Scientist: The target is a C-type lectin domain-containing protein from Perciformes: MQEFGRAAKSEGSGLIEKKCLSLKGNLASVHSIEEYEFIQKLITQQSHGNPMTWIGGTDCQKNNIWFWSDGRPFFFTFWCAGEPNNAGGNQGCLRMNYGEHHCWDDFQCSHKLPSVCARNL

The starting nanobody, numbered sequentially, is: EVQLVESGGGLVQAGGSLRLSCAASGFTFSENRMTWYRQAPGKEREWVAAILRSGLLFYADSVKGRFTISRDNSKNTVYLQMNSLKPEDTAVYYCNVLVILRGGGYNEYWGQGTQVTVSS

Predicted complex (target, then binder):
């Protein structure tokens, strides 16, 4: 069973990953549309909106090779059309709730967004 | 074959109401999100509202409080109840589905649209 938590304070993805680890978790990973919609519902209930939000996908170790920071396999995807596109050449982190379909985009890890952490319980 | 058929458009006076319907077939309706878009002449297509498999609702700011999206899984139909209509709501309204693939990703499908005209 996984437990999800939203951090409303906007931070860069690297700082949020450290915060999730301090709570004995990671930035959330997503493995089905059901799990994604659960996370979306959490965000809506807590923020009263649908802000773009960090989750744990990254290709910073090897460009175009995506993995979850919690080590789970990166099989399920929900990229927006045309993503990931690595616009500007330094987009190695995954934000959710992007665009009109509220799907995934790659973006600069230093950009400040709210986040969702997950831990096993 | 995926098919989306919109209906319920027409001419209405400002302040009035219309209810659009989109009948869907060719996919498992209850397992996929449904979205309404609109496009006014000479303008880009605009996202309007979405209803997720879970029942979670999203609305564009321009329609929030006036439009209500809903679905009836027993009829494979999504609805858009449009109240307090304004001339700027005049557009062709399109039904859209993202059919989610087993391994992730999606195929996107569109209906042919239904015209809504709001007169002052």
């Amino acid at each position: 069973m996984q437990e999800f938590g939203r951090a409303a304070k906007s931070e860069g993805s690297g700082l949020i990953e450290k915060k999730c680890l301090s709570l004995k978790g990671n930035l959330a990973s997503v493995h089905s549309i059901e799990e994604y919609e659960f996370i979306q519902k959490l965000i809506t209930q807590q923020s009263h909106g649908n802000p773009m939000t960090w989750i744990g996908g990254t290709d910073c170790q090897k460009n175009n090779i995506w993995f979850w920071s919690d080590g789970r396999p990166f099989f399920f995807t929900f990229w927006c059309a045309g993503e990931p596109n690595n616009a500007g050449g330094n987009q190695g982190c995954l934000r959710m709730n992007y665009g009109e379909h509220h799907c995934w985009d790659d973006f600069q890890c230093s950009h400040k967004l709210p986040s969702v952490c997950a831990r096993n319980l | 074959e995926v098919q989306l058929v919109e209906s319920g458009g027409g001419l209405v006076q400002a302040g009035g109401s219309l209810r659009l319907s989109c009948a869907a077939s060719g996919f498992t309706f209850s397992e996929n999100r449904m979205t309404w878009y609109r496009q006014a002449p000479g303008k880009e297509r605009e996202w309007v509202a979405a209803i997720l498999r879970s029942g979670l609702l999203f609305y564009a700011d321009s329609v929030k409080g006036r439009f209500t999206i809903s679905r009836d899984n027993s009829k494979n139909t999504v609805y858009l109840q449009m109240n307090s209509l304004k001339p700027e709501d005049t557009a062709v309204y399109y039904c859209n589905v993202l059919v989610i693939l087993r391994g992730g990703g999606y195929n996107e499908y569109w209906g042919q649209g239904t015209q809504v005209t709001v007169s002052s």

The structures and binding effects here are all computed predictions, not experimental findings.

Does R53A+S54P+L98I enhance predicted binding? The binder's Arg53 lies against the target's Glu34 and salt-bridges Glu37, Ser54 hydrogen-bonds to that same Glu37, and Leu98 rests on the target's His101.

Colleague: No, it reduces predicted binding, and the mutant has no reliable placement. Removing arginine's charge and serine's hydrogen-bond donors may cost the grip on Glu37, but the three effects can't be separated.

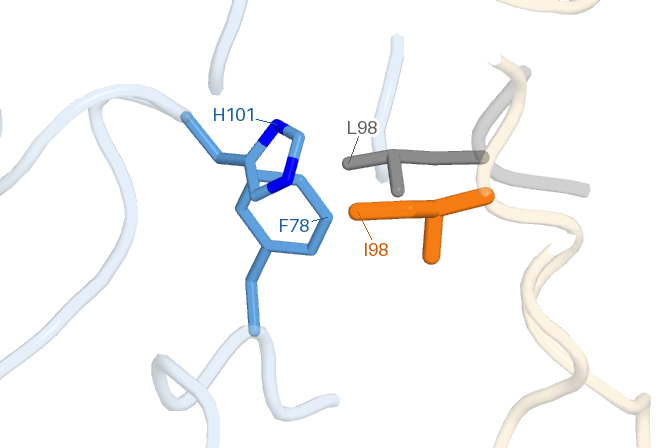
L98I laid onto the earlier pose near the target's Phe78 and His101, with the old side chain gray, the new one orange and target residues blue. Here and below, any dashes link polar atoms that lie close in one sampled model; the text counts only contacts that most of the models share.

Scientist: I'm deciding whether to order L56W. Leu56, in CDR2, touches the target's helix at Gln40 and Thr44. Is predicted binding better or worse than for the starting design?

Colleague: Worse; modelled binding drops, and the pose becomes uncertain. Tryptophan may be too bulky to lie against that helix.

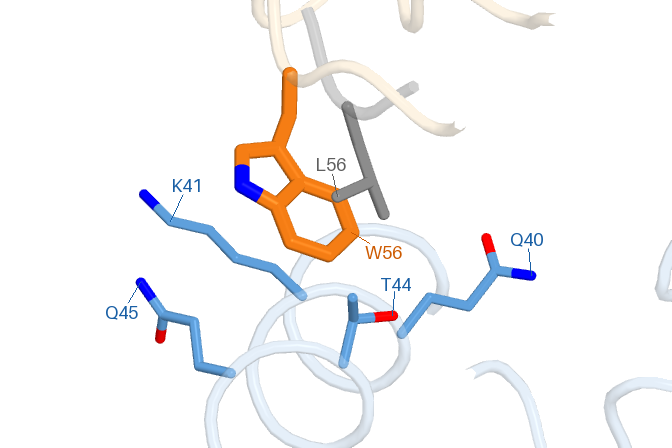
L56W beside the target's Gln40, Lys41, Thr44 and Gln45.

Scientist: Does L56I+F58Y+I100W push predicted affinity up or down? Besides Leu56, it replaces Phe58, which meets the target's Asn50 and His102, and CDR3's Ile100, which meets the target's Ile33 and Phe78.

Colleague: Down, in the predictions, again without a dependable pose. Two side chains grow, so crowding is plausible, though no single substitution can be blamed.

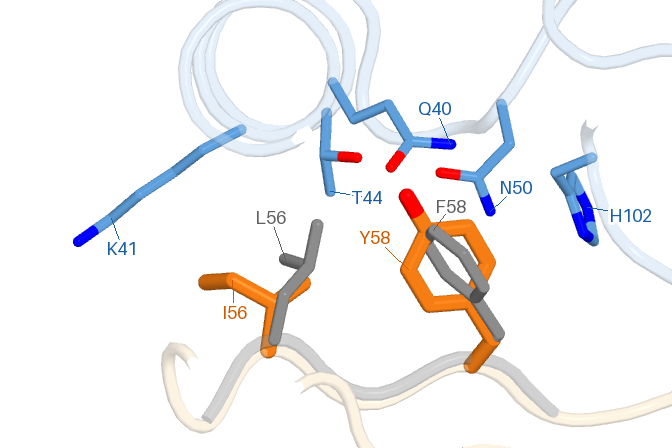
F58Y and L56I laid onto the earlier pose near the target's Gln40, Thr44, Asn50 and His102.

Scientist: What's the likely effect of N96Y+I100Y+G104S? Ile100 changes again, while Asn96 only grazes the target's His101, and Gly104 its Phe76 and Thr77.

Colleague: Likely a loss in predicted binding, with no clear docking position. An aromatic ring at binder position 100 may fit poorly, but that is untested alone. The starting design remains the running best.

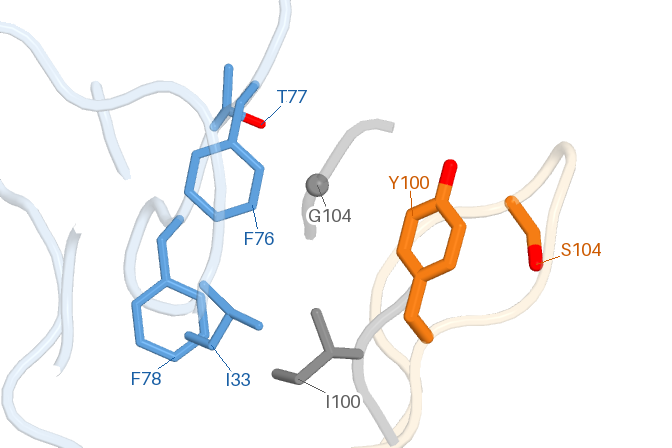
I100Y and G104S laid onto the earlier pose near the target's Ile33, Phe76, Thr77 and Phe78.

Scientist: Is predicted binding lower or higher after L56V+N96L+I100V? Those residues touch the target's helix, His101 and the Ile33/Phe78 patch, respectively.

Colleague: Higher, by prediction, so this becomes the running best. Val56 meets the target's Lys41, Val100 keeps Ile33, and Leu96 still only brushes His101, which the binder's Tyr106 now leans on. Compact hydrophobic side chains may let the surfaces settle together, though the credit belongs to the set.

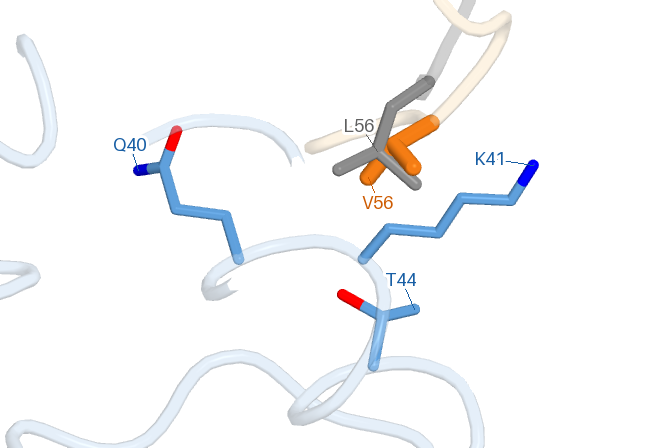
L56V beside the target's Gln40, Lys41 and Thr44.

Scientist: Does adding L52T enhance predicted binding? Leu52 lies against the target's Glu37 and Gln40.

Colleague: Yes, it enhances modelled binding and is kept. Thr52 still touches Glu37. The binder's Arg33 gives up the target's Glu37, Gln40 and Phe78 and hydrogen-bonds to His102 instead. A small polar residue probably suits the neighboring carboxylate better than leucine does.

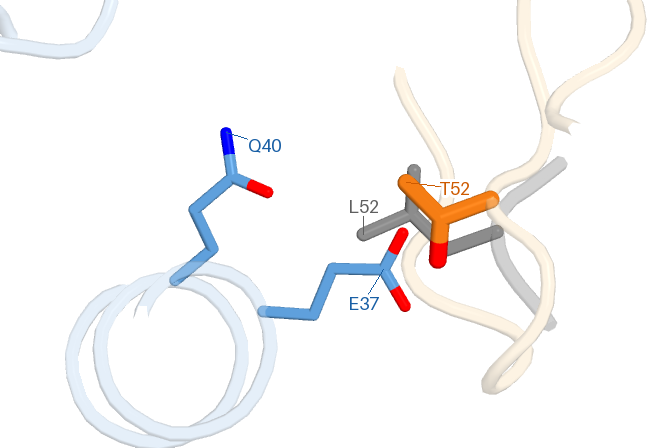
L52T beside the target's Glu37 and Gln40.

Scientist: Should I order S54W? Ser54 hydrogen-bonds to the target's Glu37 through both backbone and side chain. Is the prediction better or worse than for the running best?

Colleague: Better; predicted binding improves, and it carries forward. Trp54 trades those bonds for contact with the target's Glu34, Glu37 and Lys41. Its broad ring may compensate by covering the carbon stretches of these charged side chains.

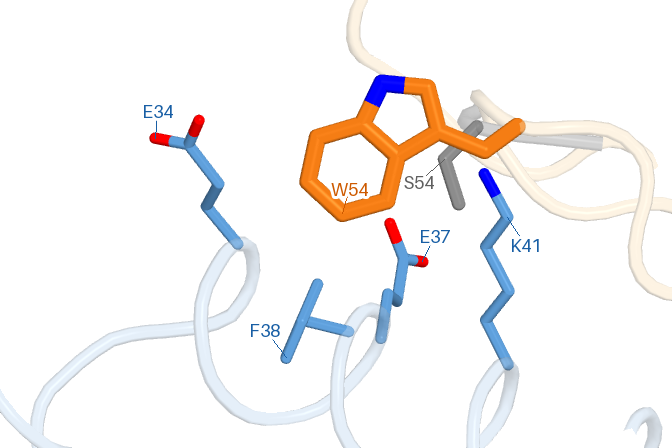
S54W beside the target's Glu34, Glu37, Phe38 and Lys41.

Scientist: I'd welcome your opinion on whether V56L pushes predicted affinity up or down. Val56 rests on the target's Lys41.

Colleague: Sharply down, in the predictions. Leucine reaches Gln40, Lys41 and Thr44 on the target, but the binder's Leu57 loses its backbone hydrogen bond to the target's Asn50. The longer side chain may displace the loop, so touching more residues needn't help.

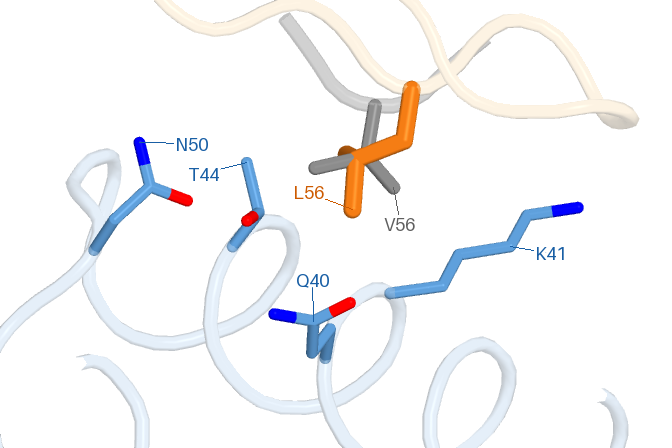
V56L beside the target's Gln40, Lys41, Thr44 and Asn50.

Scientist: What's the likely effect of T52H? Thr52 sits against the target's Glu37.

Colleague: Likely a loss in predicted binding. His52 hydrogen-bonds to the Glu37 backbone and also touches the target's Gln40, so the contacts don't explain it. Perhaps histidine, like leucine, is too large here.

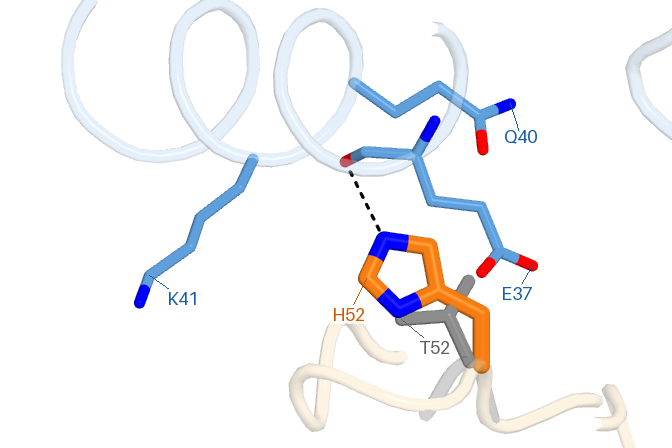
T52H beside the target's Glu37, Gln40 and Lys41.

Scientist: Is predicted binding lower or higher after L57G? Leu57 hydrogen-bonds through its backbone to the target's Asn50.

Colleague: Far lower, as modelled. The bond survives, but the binder's Trp54 slips off the target's Glu34, and Val100 off its Phe76. Glycine's flexibility may loosen CDR2.

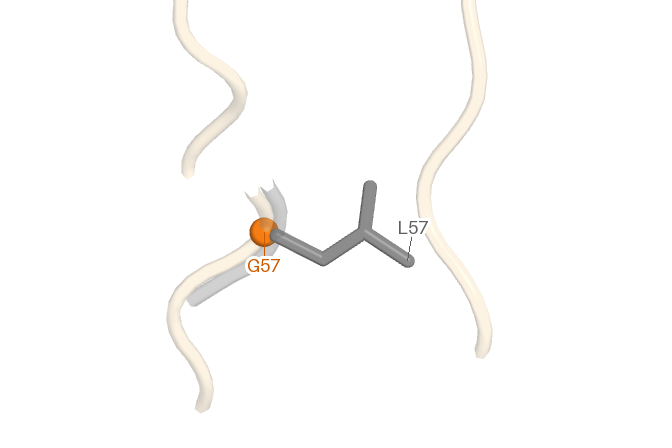
L57G, with no target residue close enough to draw.

Scientist: Does E31I+W54S+G105K enhance predicted binding? Glu31 has no lasting target contact, Trp54 covers the target's Glu34, Glu37 and Lys41, and Gly105 shares a backbone hydrogen bond with its Thr77.

Colleague: Yes, predicted binding rises, making this the running best. Ser54 hydrogen-bonds to Glu37 and Lys41, Lys105 just skims Thr77, and Ile31 makes no steady contact. The binder's Arg33 gains contacts with the target's Glu100 backbone and His101. Removing a negative charge near an acidic helix may help, but nothing isolates that or shows serine beating tryptophan.

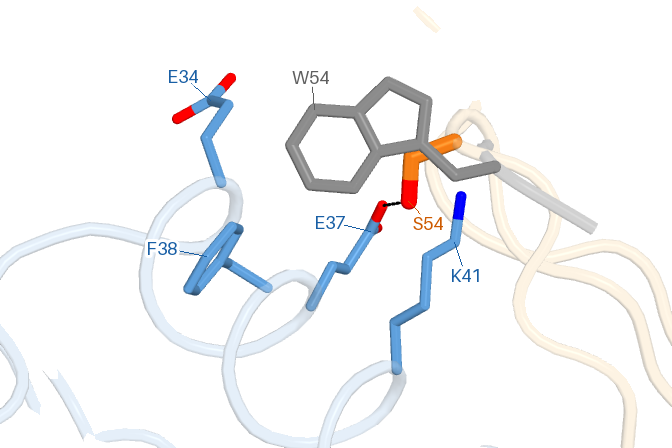
W54S beside the target's Glu34, Glu37, Phe38 and Lys41.

Scientist: Suppose I order V100A. Val100 sits on the target's Ile33 and Phe78. Is predicted binding better or worse than for the running best?

Colleague: Much worse; computed binding drops, and no convincing pose remains. Alanine is probably too short to cover that hydrophobic patch.

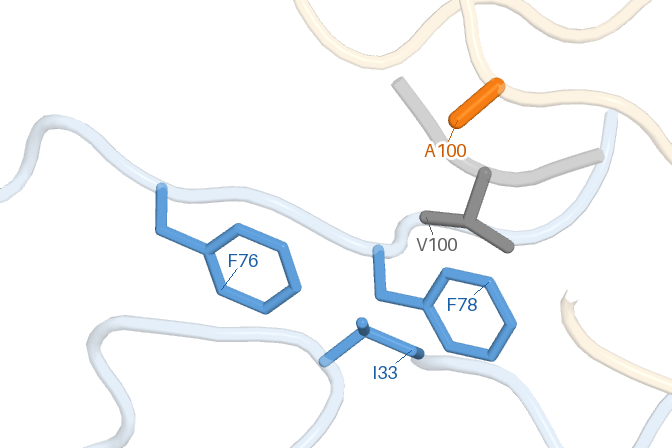
V100A beside the target's Ile33, Phe76 and Phe78.

Scientist: Which way does Y106T push predicted affinity? Tyr106 lies against the target's Phe78 and His101 and hydrogen-bonds to its Ala81 backbone.

Colleague: A long way down, by prediction, leaving the placement uncertain. Threonine keeps a hydroxyl but presumably lacks both the reach for Ala81 and the ring surface for the aromatic neighbors.

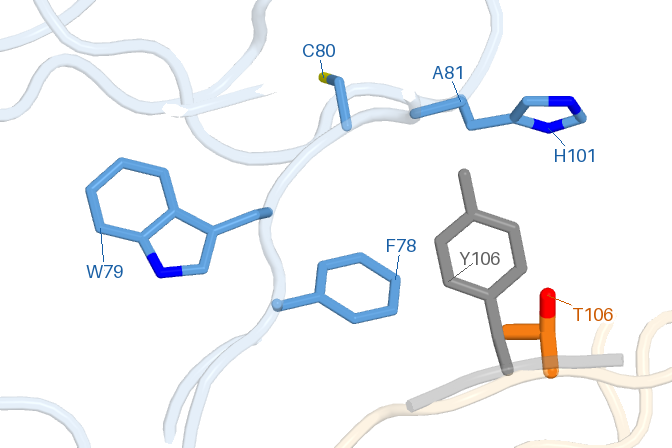
Y106T beside the target's Phe78, Ala81 and His101.

Scientist: What's the likely effect of R33Q+R53S+F58L? Arg33 hydrogen-bonds along the target's Glu100, His101 and His102, Arg53 only grazes its Glu37, and Phe58 touches its Asn50 and His102.

Colleague: Likely a large loss in predicted binding, with no trustworthy pose. Disrupting Arg33's network is a plausible cause, but the other substitutions could contribute.

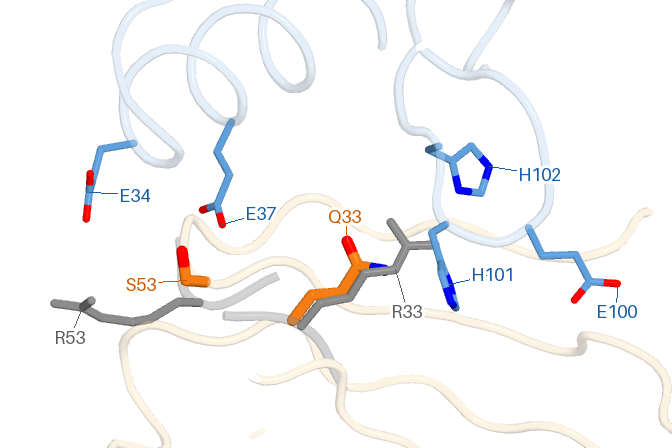
R33Q and R53S laid onto the earlier pose near the target's Glu37, Glu100, His101 and His102.

Scientist: Is predicted binding lower or higher after G55R? Gly55 has only a glancing contact with the target's Lys41.

Colleague: Neither; the prediction is essentially the same, so glycine stays. Arg55 finds no steady partner and probably points into solvent.

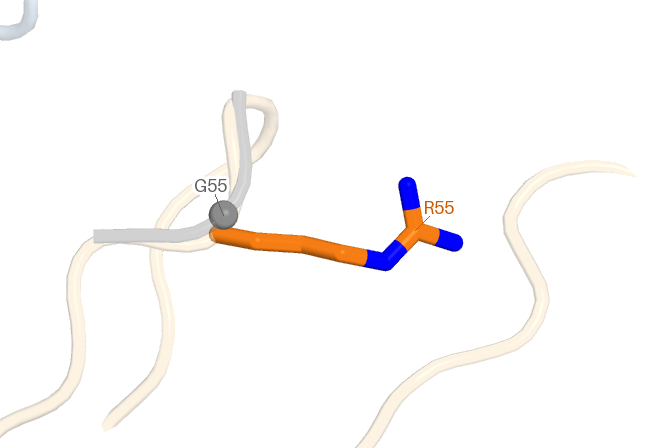
G55R, with no target residue close enough to draw.

Scientist: Does R102K enhance predicted binding? The binder's Arg102 just brushes the target's Phe76.

Colleague: No, modelled binding is about unaltered, and arginine stays. Lysine keeps both the charge and the faint contact, probably leaving little to change.

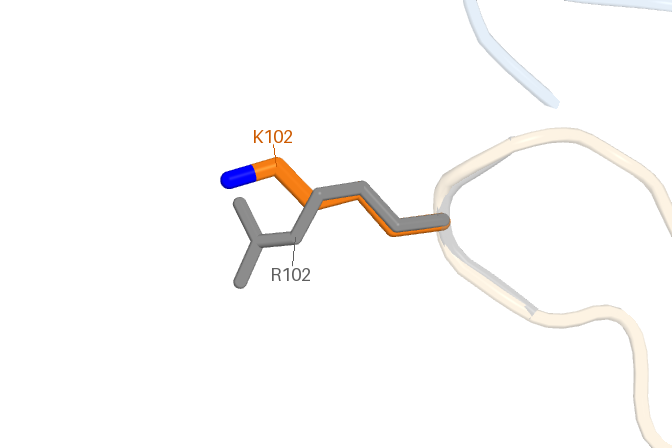
R102K, with no target residue close enough to draw.

Scientist: And if I order L57T? Leu57 now only skims the target's Thr44 and Asn50. Better or worse than the running best, by prediction?

Colleague: Neither, it's predicted to be about the same, so leucine stays. Thr57 grazes Asn50, and Ser54 loses its bond to the target's Lys41. Given the glycine result, this position may need a side chain mainly to restrain the backbone.

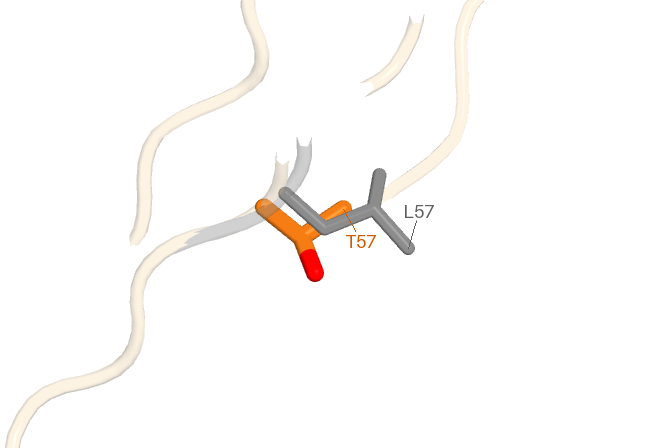
L57T, with no target residue close enough to draw.

Scientist: Does F58Y alone push predicted affinity up or down? Phe58 rests against the target's Asn50 and His102.

Colleague: Down, in the predictions. Tyr58 keeps those contacts and hydrogen-bonds to the target's Gln40, but the binder's Thr52 loses its hydrogen bond to the target's Glu37. Accommodating the hydroxyl may shift CDR2 unfavorably.

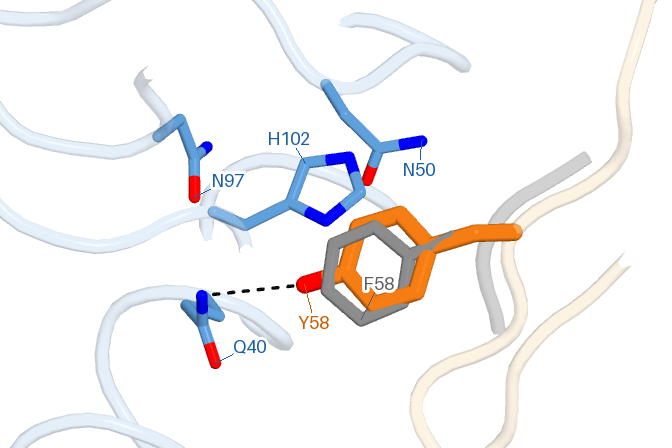
F58Y beside the target's Gln40, Asn50, Asn97 and His102.

Scientist: Which design is best overall?

Colleague: The one carrying E31I+L52T+L56V+N96L+I100V+G105K, with position 54 back at serine. It has a confidently modelled interface and is predicted to bind far better than the starting design: EVQLVESGGGLVQAGGSLRLSCAASGFTFSINRMTWYRQAPGKEREWVAAITRSGVLFYADSVKGRFTISRDNSKNTVYLQMNSLKPEDTAVYYCLVLVVLRGGKYNEYWGQGTQVTVSS

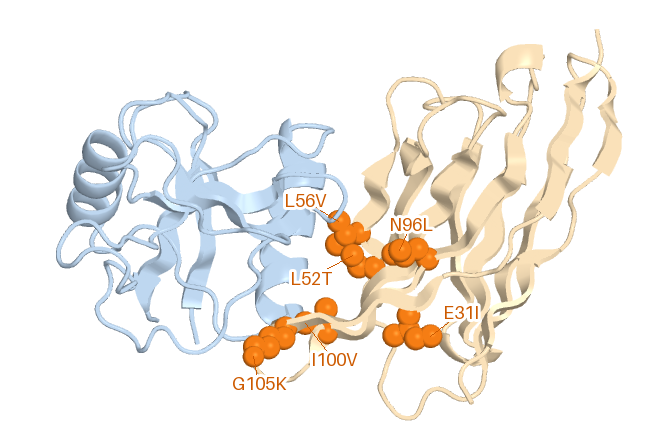
The final complex, with the target pale blue, the binder pale orange and side chains that differ from the start as orange spheres.

Scientist: So what does this target want from a binder?

Colleague: Along the target's Glu37, Gln40 and Lys41, the predictions favor compact CDR2 residues: Thr52 for polar contact and Val56 for packing. Binder position 54 can offer either serine's hydrogen bonds or tryptophan's broad surface.

On the target's Ile33 and Phe78, they favor a modest hydrophobic side chain such as Val100, with Tyr106 spanning the target's Phe78, His101 and Ala81. The target's Glu100 to His102 stretch is held by the binder's Arg33, Tyr37, Trp47, Phe58, Leu96, Leu98 and Glu108, a mix of hydrogen bonding and packing, although few of these are varied alone. Binder positions 55 and 102 tolerate the substitutions tried.

The predictions disfavor leucine or histidine at binder position 52, leucine or tryptophan at 56, glycine at 57, tyrosine at 58, alanine at 100 and threonine at 106. An added contact is no assurance of better predicted binding, especially when a neighbor loses a hydrogen bond.